# Designing an antibody against a DUF1292 protein

How does an antibody grip a surface where greasy side chains sit among acidic ones? The DUF1292 domain-containing protein from Tissierellia poses this problem across several strands and a neighbouring helical stretch. Covering hydrophobic groups generally pays, but taking water away from a charge is costly unless a polar partner replaces it.

The target sequence is: MQRHLFYDELGNGIEFLIKAKFTLDDIDYVAMLPADDIESDTYILRIDFDENGDEILVGIDDEELKEAEEVYEELLKENLQ

The starting antibody Fv is: VH: QVQLQESGPGLVKPSETLSLTCTVSGFDVSGYDSHWVRQAPGKGLEWLGVIFLKVLTDYNTPFTSRLTISVDTSKNQFSLKLSSVTAADTAVYYCARTRSWYFDHWGQGTLVTVSS VL: EIVLTQSPDFQSVTPKEKVTITCRASQSILNTLHWYQQKPDQSPKLLIKHASTLLSGIPSRFSGSGSGTDFTLTINSLEAEDAATYYCQQDTFSPSTFGQGTKLEIK

This is the structural model for those sequences.
Amino acid sequence: MQRHLFYDELGNGIEFLIKAKFTLDDIDYVAMLPADDIESDTYILRIDFDENGDEILVGIDDEELKEAEEVYEELLKENLQ
Amino acid sequence: QVQLQESGPGLVKPSETLSLTCTVSGFDVSGYDSHWVRQAPGKGLEWLGVIFLKVLTDYNTPFTSRLTISVDTSKNQFSLKLSSVTAADTAVYYCARTRSWYFDHWGQGTLVTVSS
Amino acid sequence: EIVLTQSPDFQSVTPKEKVTITCRASQSILNTLHWYQQKPDQSPKLLIKHASTLLSGIPSRFSGSGSGTDFTLTINSLEAEDAATYYCQQDTFSPSTFGQGTKLEIK
Repeated sequence: MQRHLFYDELGNGIEFLIKAKFTLDDIDYVAMLPADDIESDTYILRIDFDENGDEILVGIDDEELKEAEEVYEELLKENLQ
Repeated sequence: QVQLQESGPGLVKPSETLSLTCTVSGFDVSGYDSHWVRQAPGKGLEWLGVIFLKVLTDYNTPFTSRLTISVDTSKNQFSLKLSSVTAADTAVYYCARTRSWYFDHWGQGTLVTVSS
Repeated sequence: EIVLTQSPDFQSVTPKEKVTITCRASQSILNTLHWYQQKPDQSPKLLIKHASTLLSGIPSRFSGSGSGTDFTLTINSLEAEDAATYYCQQDTFSPSTFGQGTKLEIK
């Protein structure tokens, strides 16, 4: 599994693991979790674009999250070990 | 018009670092995922890694200790460094982009030969 | 790691015949399987995204189908320009992987 480094407000590095990448209705999502707590809940975030066209990660509301979670859970059920 | 072009030395000595740059035009690297893929002579395609969201990297397992992918948004370029190369690293190297997890545009490829 | 296994590895084909290439994933990837064409000494070219969506500018003789683990690329009336190597690809699970390729030649 690949690790990805983010920084919190204090400058501490926080690593995340990308669990899956998928598209629903032409919207791209990433499922990820903190690398130091692989038993934690998985975060599903949307890839979006800022006013300059740069990729950013954004949080999603409960209705969008429910739909994205259904896709992610389908992937998990078929690929659980 | 969307274009990607690889550049760098075509010959690298064993144990040294292979270094390539992809220069893009017609789009901003910061809006897409930037990948490196290689193809050994007569062989299939091998994904090396990606950088996206400007800073997030994901590397294929055999390369995690040797590979660095980076982006320079001011130059609209992204780069590959592969350390400690051997003859097994001889290949055509492609840069390519994705936005929705498929490669919609590729560079022309550049052959890198690892030889004494 | 998702292994994509293509069949056949190689096929010699007469023009105007129907060609079917399969790709089998070692685990389900739903419909996130993409097809590329690579002609000799050229970079790959995207033909089909998401199993069945044909890219603009690609001839309608190309089609794709499948979901889960079993996927098919079909060329309904082969033309000489279709001589190439074809690859399937997924990027749902890291690492991104390609099938080993299917080389088509014209008889």

Numbering is sequential along each chain. Antibody residues carry a VH or VL label, and unlabelled residues belong to the target. Each round makes changes to the parent sequence, the best design so far. All structures and binding effects here are predicted by a model, and none is an experimental result.

Round 1. The changes are VH L53H + VL T92Y. VH Leu53 lies against Glu55, Ile56 and Leu57, with its backbone hydrogen-bonded to Glu55, while VL Thr92 touches Leu75 and pairs backbones with Lys21. The result is a large predicted loss. The model finds no reliable binding arrangement, so the cause is uncertain, though histidine may be too polar or tyrosine too bulky.

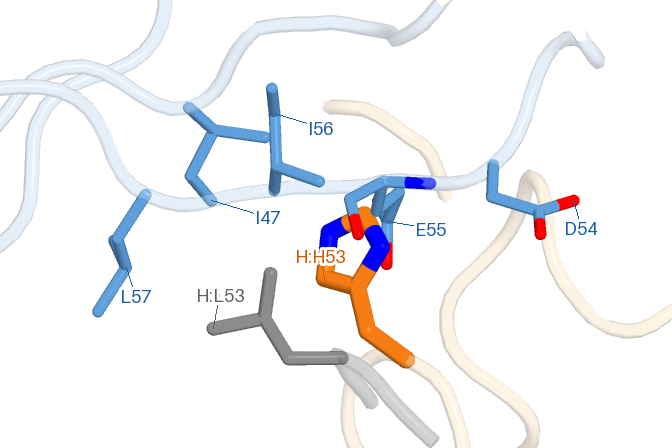
VH L53H laid onto the parent's pose near Glu55, Ile56 and Leu57, with the old side chain gray, the new one orange and target residues blue. Each close-up shows one of several predicted models, with close polar atoms joined by dashes; the description keeps to bonds found in a majority of the models.

Round 2. VL T92V alone replaces the threonine that contacts Leu75 and the Lys21 backbone. The modelled interaction gets stronger, and this becomes the parent sequence. Valine keeps both contacts. It has nearly the shape of threonine, with a methyl in place of the hydroxyl, which probably makes it a better neighbour for leucine.

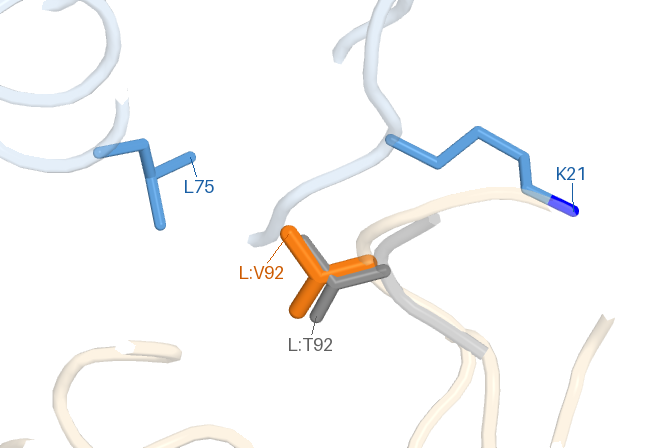
VL T92V beside Lys21 and Leu75.

Round 3. Next comes VH S30G + VH Y59A + VL T32E. VH Ser30 hydrogen-bonds to Asp54 and pairs backbones with Glu55, the VH Tyr59 backbone bonds to Gln2, and VL Thr32 has no consistent partner. The set is predicted to improve binding and is carried forward. VH Gly30 keeps only the backbone pairing, VH Ala59 grazes Gln2, and VL Glu32 now meets Phe22 and bonds to the Thr23 backbone. These new contacts may help, but no single change can be credited.

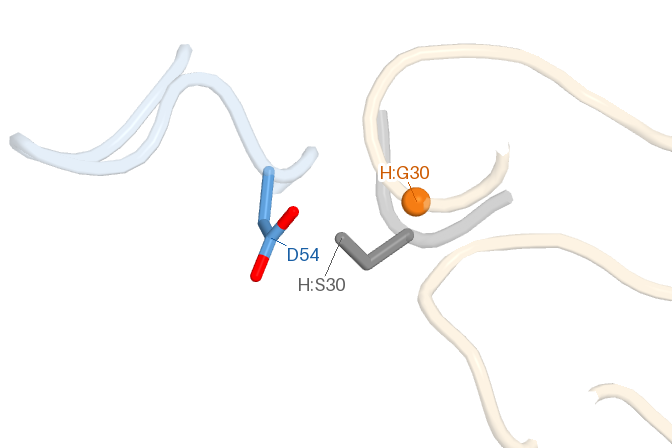
VH S30G next to Asp54.

Round 4. VH G30H adds a side chain where glycine only pairs backbones with Glu55. This is predicted to impair binding. Yet histidine keeps that pairing, touches Gly53 and hydrogen-bonds to Asp54, while VH Thr57 and VH Asp58 pick up contacts with His4. The contacts do not explain the loss.

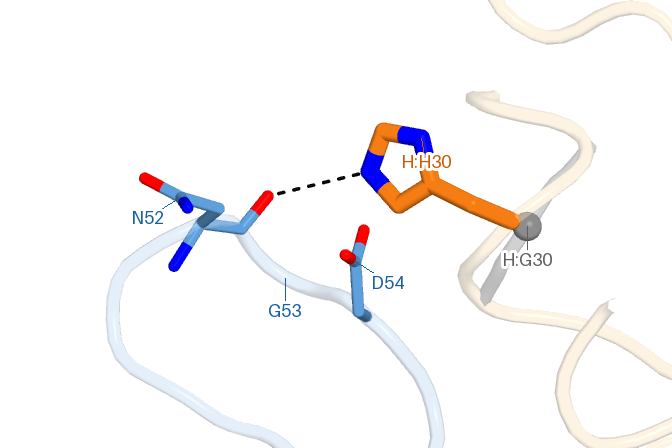
VH G30H with Asn52, Gly53 and Asp54.

Round 5. This round combines VH W101Q + VL Q27S + VL H50Y. VH Trp101 nestles among Lys21, Phe22, Asp28, Val30 and Ile47, hydrogen-bonding to Thr23 and the Phe22 backbone; VL Gln27 touches Asn79, and VL His50 touches Thr23. The modelled interaction gets much weaker. VH Gln101 bonds to Thr23 and the Lys21 backbone, VL Ser27 to Asn79, and VL Tyr50 to Thr23, while contacts with Ile18 and Glu78 are lost elsewhere. Hydrogen bonds probably cannot replace the ring's broad packing, although the VL changes may share the blame.

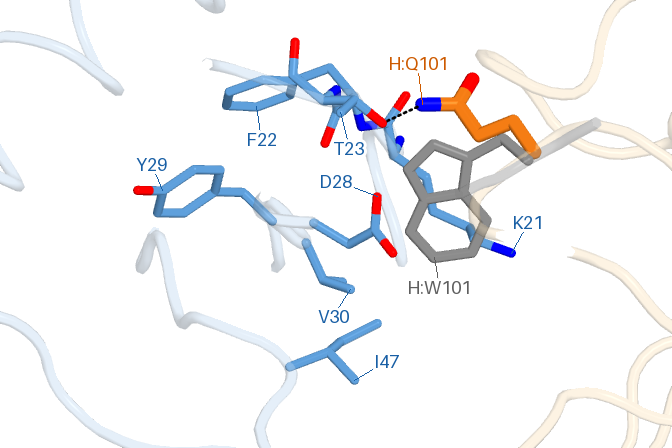
VH W101Q among Lys21, Phe22, Thr23, Asp28, Val30 and Ile47.

Round 6. VH G31F replaces a glycine that only brushes Phe49, Gly53, Asp54 and Glu55. The change is predicted to be very damaging. The ring settles against Asn52, Gly53 and Asp54, a polar turn that may offer too little room or hydrophobic surface for it.

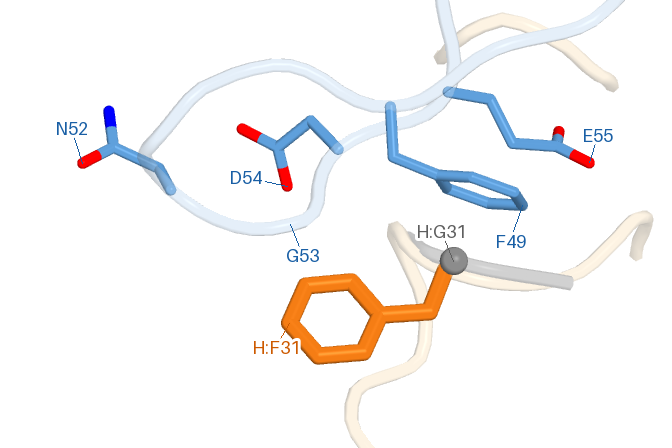
VH G31F near Phe49 and the stretch from Asn52 to Glu55.

Round 7. VH T57D alters a threonine that hydrogen-bonds to Gln2. A large predicted loss follows. Aspartate finds no lasting partner, and although VH Phe52 gains His4, VH Leu56 loses it, and VH Leu53 gives up Leu57 and its bond to Glu55. Extra negative charge may unsettle this loop against an acidic target.

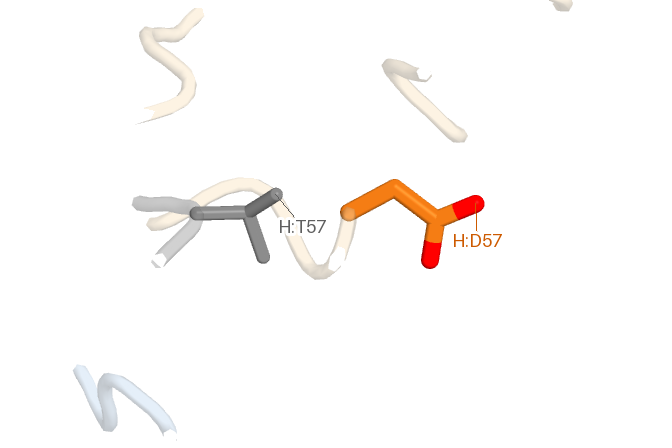
VH T57D, with the parent laid onto the new pose and no target residue near enough to draw.

Round 8. The changes are VH R99L + VL L30Y + VL E32F. In the parent sequence, VH Arg99 rests on Phe49, VL Leu30 on Glu74 and Leu75, and VL Glu32 on Phe22 while bonding to the Thr23 backbone. Together they are predicted to impair binding severely. No dependable pose emerges. Crowding by the two new rings is possible, but the individual effects cannot be separated.

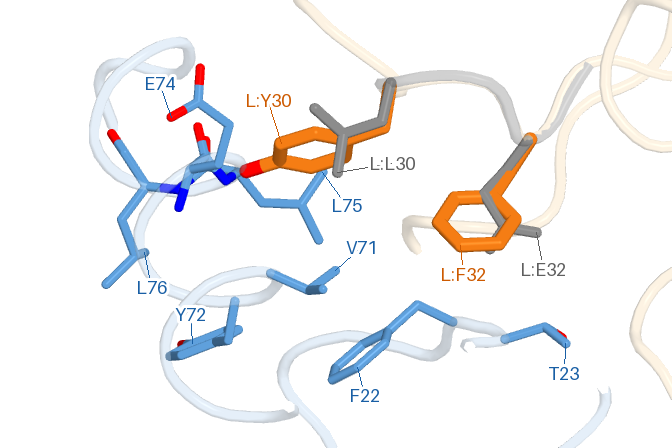
VL L30Y + VL E32F laid onto the parent's pose, near Phe22, Thr23, Glu74 and Leu75.

Round 9. VH G30K + VH L56Y changes the glycine paired with Glu55 and a leucine that covers His4 and Phe6. The pair is predicted to be tolerated, with no clear gain, so the parent sequence stays. VH Lys30 keeps the backbone pairing and adds a salt bridge to Asp54, while VH Tyr56 touches His4 and trades Phe6 for Ile18. The changes may each be neutral, or they may cancel.

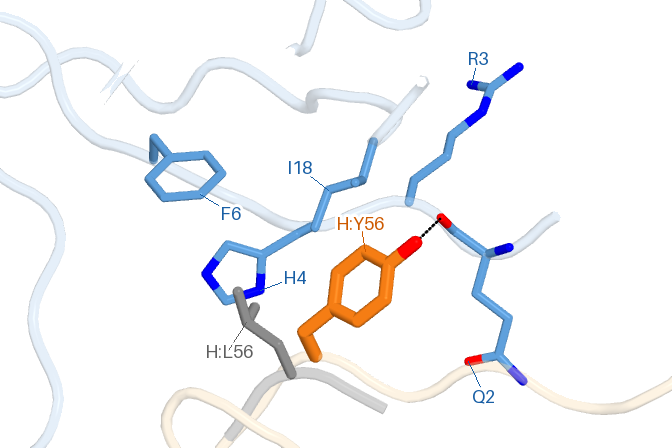
VH L56Y beside His4, Phe6 and Ile18.

Round 10. Next is VH D33Y + VH F52W + VL V92I. VH Asp33 sits near the like charge of Glu55, VH Phe52 touches Ile18, and VL Val92 contacts Leu75 and the Lys21 backbone. The modelled interaction becomes far weaker. VH Tyr33 reaches Asp28, Ile47 and Glu55, VH Trp52 shifts to Val30 and Ile47, and VL Ile92 adds packing against Lys21. Meanwhile VH Trp101 loses Val30, and VL Glu32 loses Phe22 and Thr23, suggesting that the larger side chains displace established contacts.

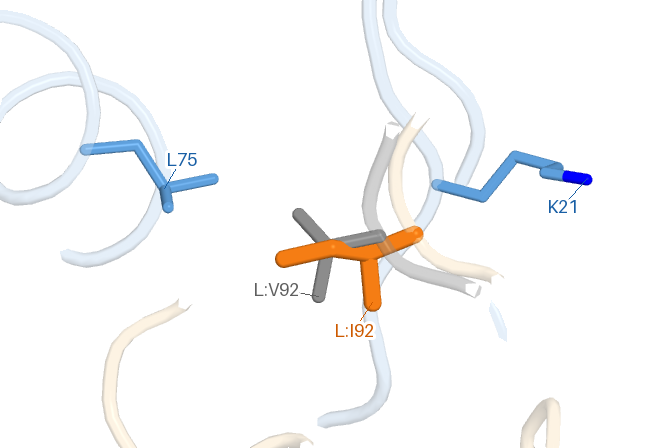
VL V92I with Lys21 and Leu75.

Round 11. VH W101F changes the tryptophan that sits among Lys21, Phe22, Asp28, Val30 and Ile47. Predicted binding is about the same, and the change is not kept. Phenylalanine retains this packing except at Val30, but forms no hydrogen bonds to Phe22 or Thr23. The aromatic surface therefore seems to matter more than those bonds.

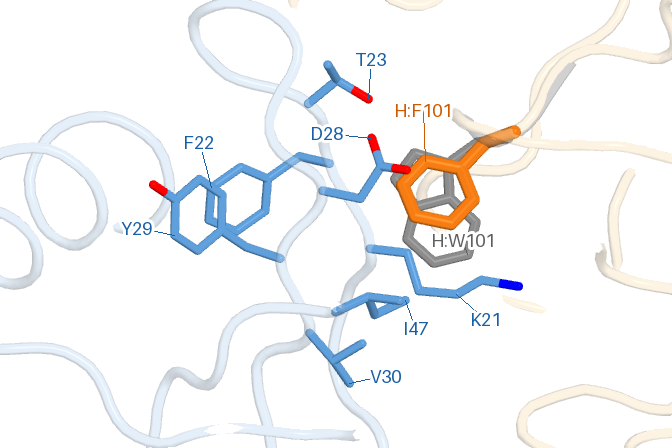
VH W101F among Lys21, Phe22, Thr23, Asp28, Val30 and Ile47.

Round 12. VL L30K replaces the leucine lying on the helical residues Glu74 and Leu75. The outcome is a predicted loss. Lysine touches Val71 and Glu74 but leaves Leu75, and no salt bridge appears. Added VH contacts with His4 do not compensate, so hydrophobic cover for Leu75 is probably worth more here than a positive charge.

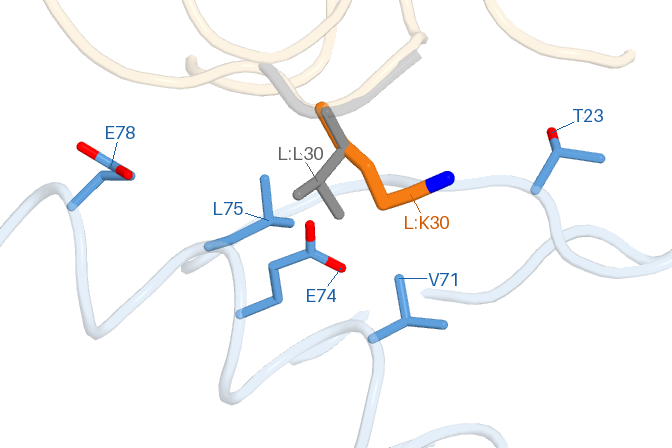
VL L30K near Val71, Glu74, Leu75 and Glu78.

Round 13. This round pairs VH L53I + VL D91T. VH Leu53 fits against Ile47, Glu55, Ile56 and Leu57, and VL Asp91 forms a salt bridge with Lys21. The combination is predicted to be highly damaging. The model cannot place the antibody with confidence. Threonine lacks the charge for a salt bridge, and isoleucine branches closer to the backbone than leucine; either could be responsible.

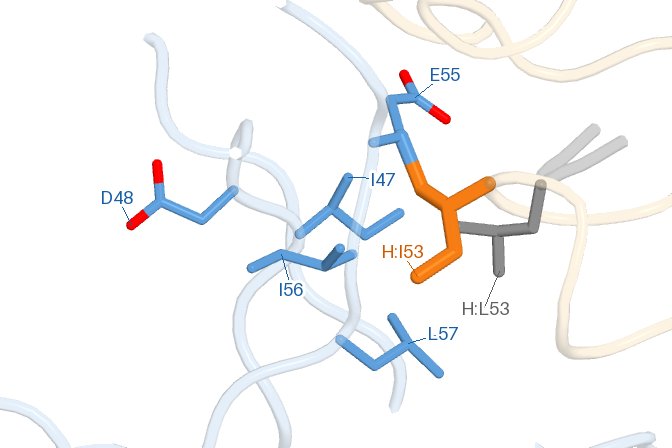
VH L53I with Ile47, Glu55, Ile56 and Leu57.

Round 14. The changes are VH D33S + VH A59Y + VH W101F. VH Asp33 lies close to Glu55, VH Ala59 skims Gln2, and VH Trp101 fills its site by Phe22. The modelled interaction is essentially unchanged, leaving the parent sequence in place. VH Ser33 hardly reaches Glu55, VH Tyr59 regains the backbone bond to Gln2, and VH Phe101 sits as in round 11. Removing the like-charge pair brings no evident benefit in this combination.

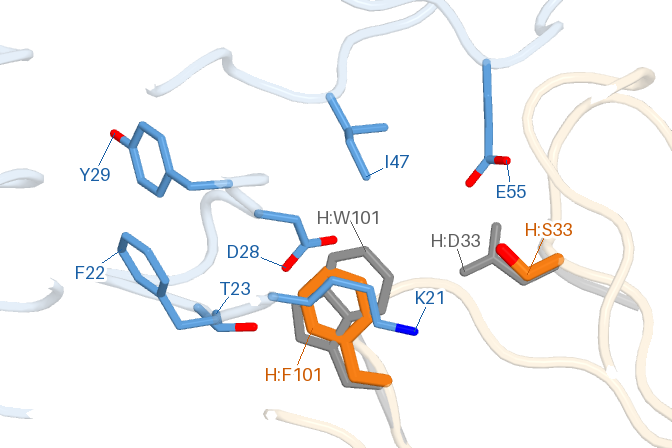
VH W101F + VH D33S near Lys21, Phe22, Asp28, Ile47 and Glu55.

Round 15. VH L56V + VH T57I changes the leucine on His4 and Phe6 and the threonine bonded to Gln2. The pair is predicted to be advantageous and enters the parent sequence. VH Val56 keeps both partners, VH Ile57 only brushes Gln2 and His4, and neighbouring VH Asp58 now lies against His4 and hydrogen-bonds to it. Both new residues branch at the beta carbon and tend to favor an extended backbone, which may position the loop better.

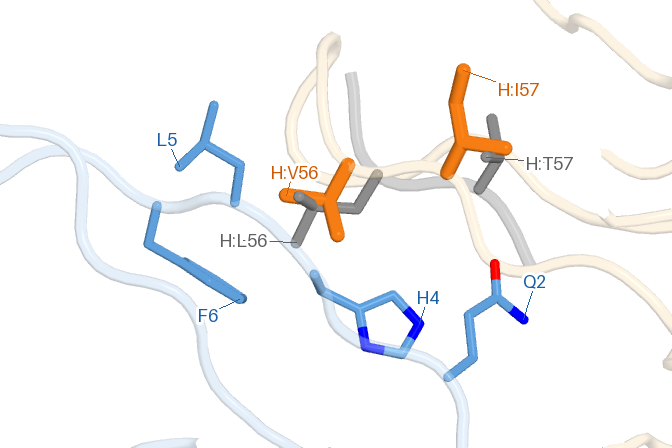
VH L56V + VH T57I alongside Gln2, His4, Leu5 and Phe6.

Round 16. VH K54Y + VL L30A replaces a lysine salt-bridged to the target's Asp54 and the leucine on Glu74 and Leu75. The predicted loss is large. VH Tyr54 still touches Asp54 without the charge pairing, and VL Ala30 scarcely reaches Leu75. VH Ser100 gains a backbone bond to Asp28, but hydrogen bonds to Gln2, His4 and Asn79 disappear elsewhere. Loosening two separate patches probably explains the result, though their shares are unknown.

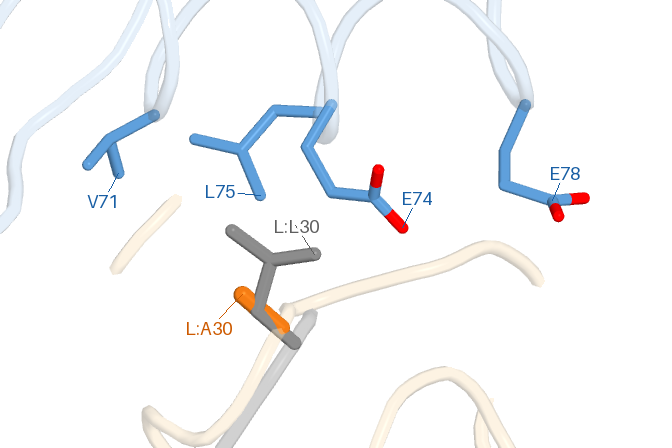
VL L30A near Val71, Glu74, Leu75 and Glu78.

The best design is the one from round 15: VH: QVQLQESGPGLVKPSETLSLTCTVSGFDVGGYDSHWVRQAPGKGLEWLGVIFLKVVIDANTPFTSRLTISVDTSKNQFSLKLSSVTAADTAVYYCARTRSWYFDHWGQGTLVTVSS VL: EIVLTQSPDFQSVTPKEKVTITCRASQSILNELHWYQQKPDQSPKLLIKHASTLLSGIPSRFSGSGSGTDFTLTINSLEAEDAATYYCQQDVFSPSTFGQGTKLEIK

It carries VH S30G + VH L56V + VH T57I + VH Y59A + VL T32E + VL T92V. Together these give a large predicted gain over the start, with moderate confidence in the modelled interface.

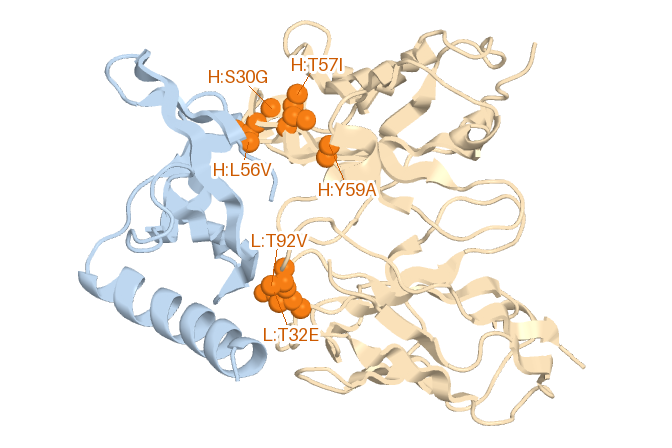
The whole final complex, with the target pale blue, the antibody pale orange and side chains that differ from the start as orange spheres.

What does this target want from a binder? The predictions favor an aromatic ring at VH 101, either tryptophan or phenylalanine, against the strands around Phe22 and Ile47. On the helix, they favor hydrophobic cover for Leu75, supplied by VL Leu30 and VL Val92 beside the unchanged VL Phe93. Near His4 and Phe6, the preferred pair is VH Val56 with VH Ile57.

The favored design also keeps VH Leu53 along the strand from Glu55 to Leu57, VL Glu32 by Phe22 and Thr23, and the salt bridges from VH Lys54 to Asp54 and from VL Asp91 to Lys21. These positions change only in combinations, so their individual importance is less certain.

The predictions argue against histidine at VH 30, a bulky ring in place of VH Gly31, aspartate at VH 57 and lysine at VL 30, and they suggest caution about enlarging several interface residues at once. Extra contacts alone are a poor guide here: the predictions favor modest adjustments of shape and polarity that leave the main packing and salt bridges intact.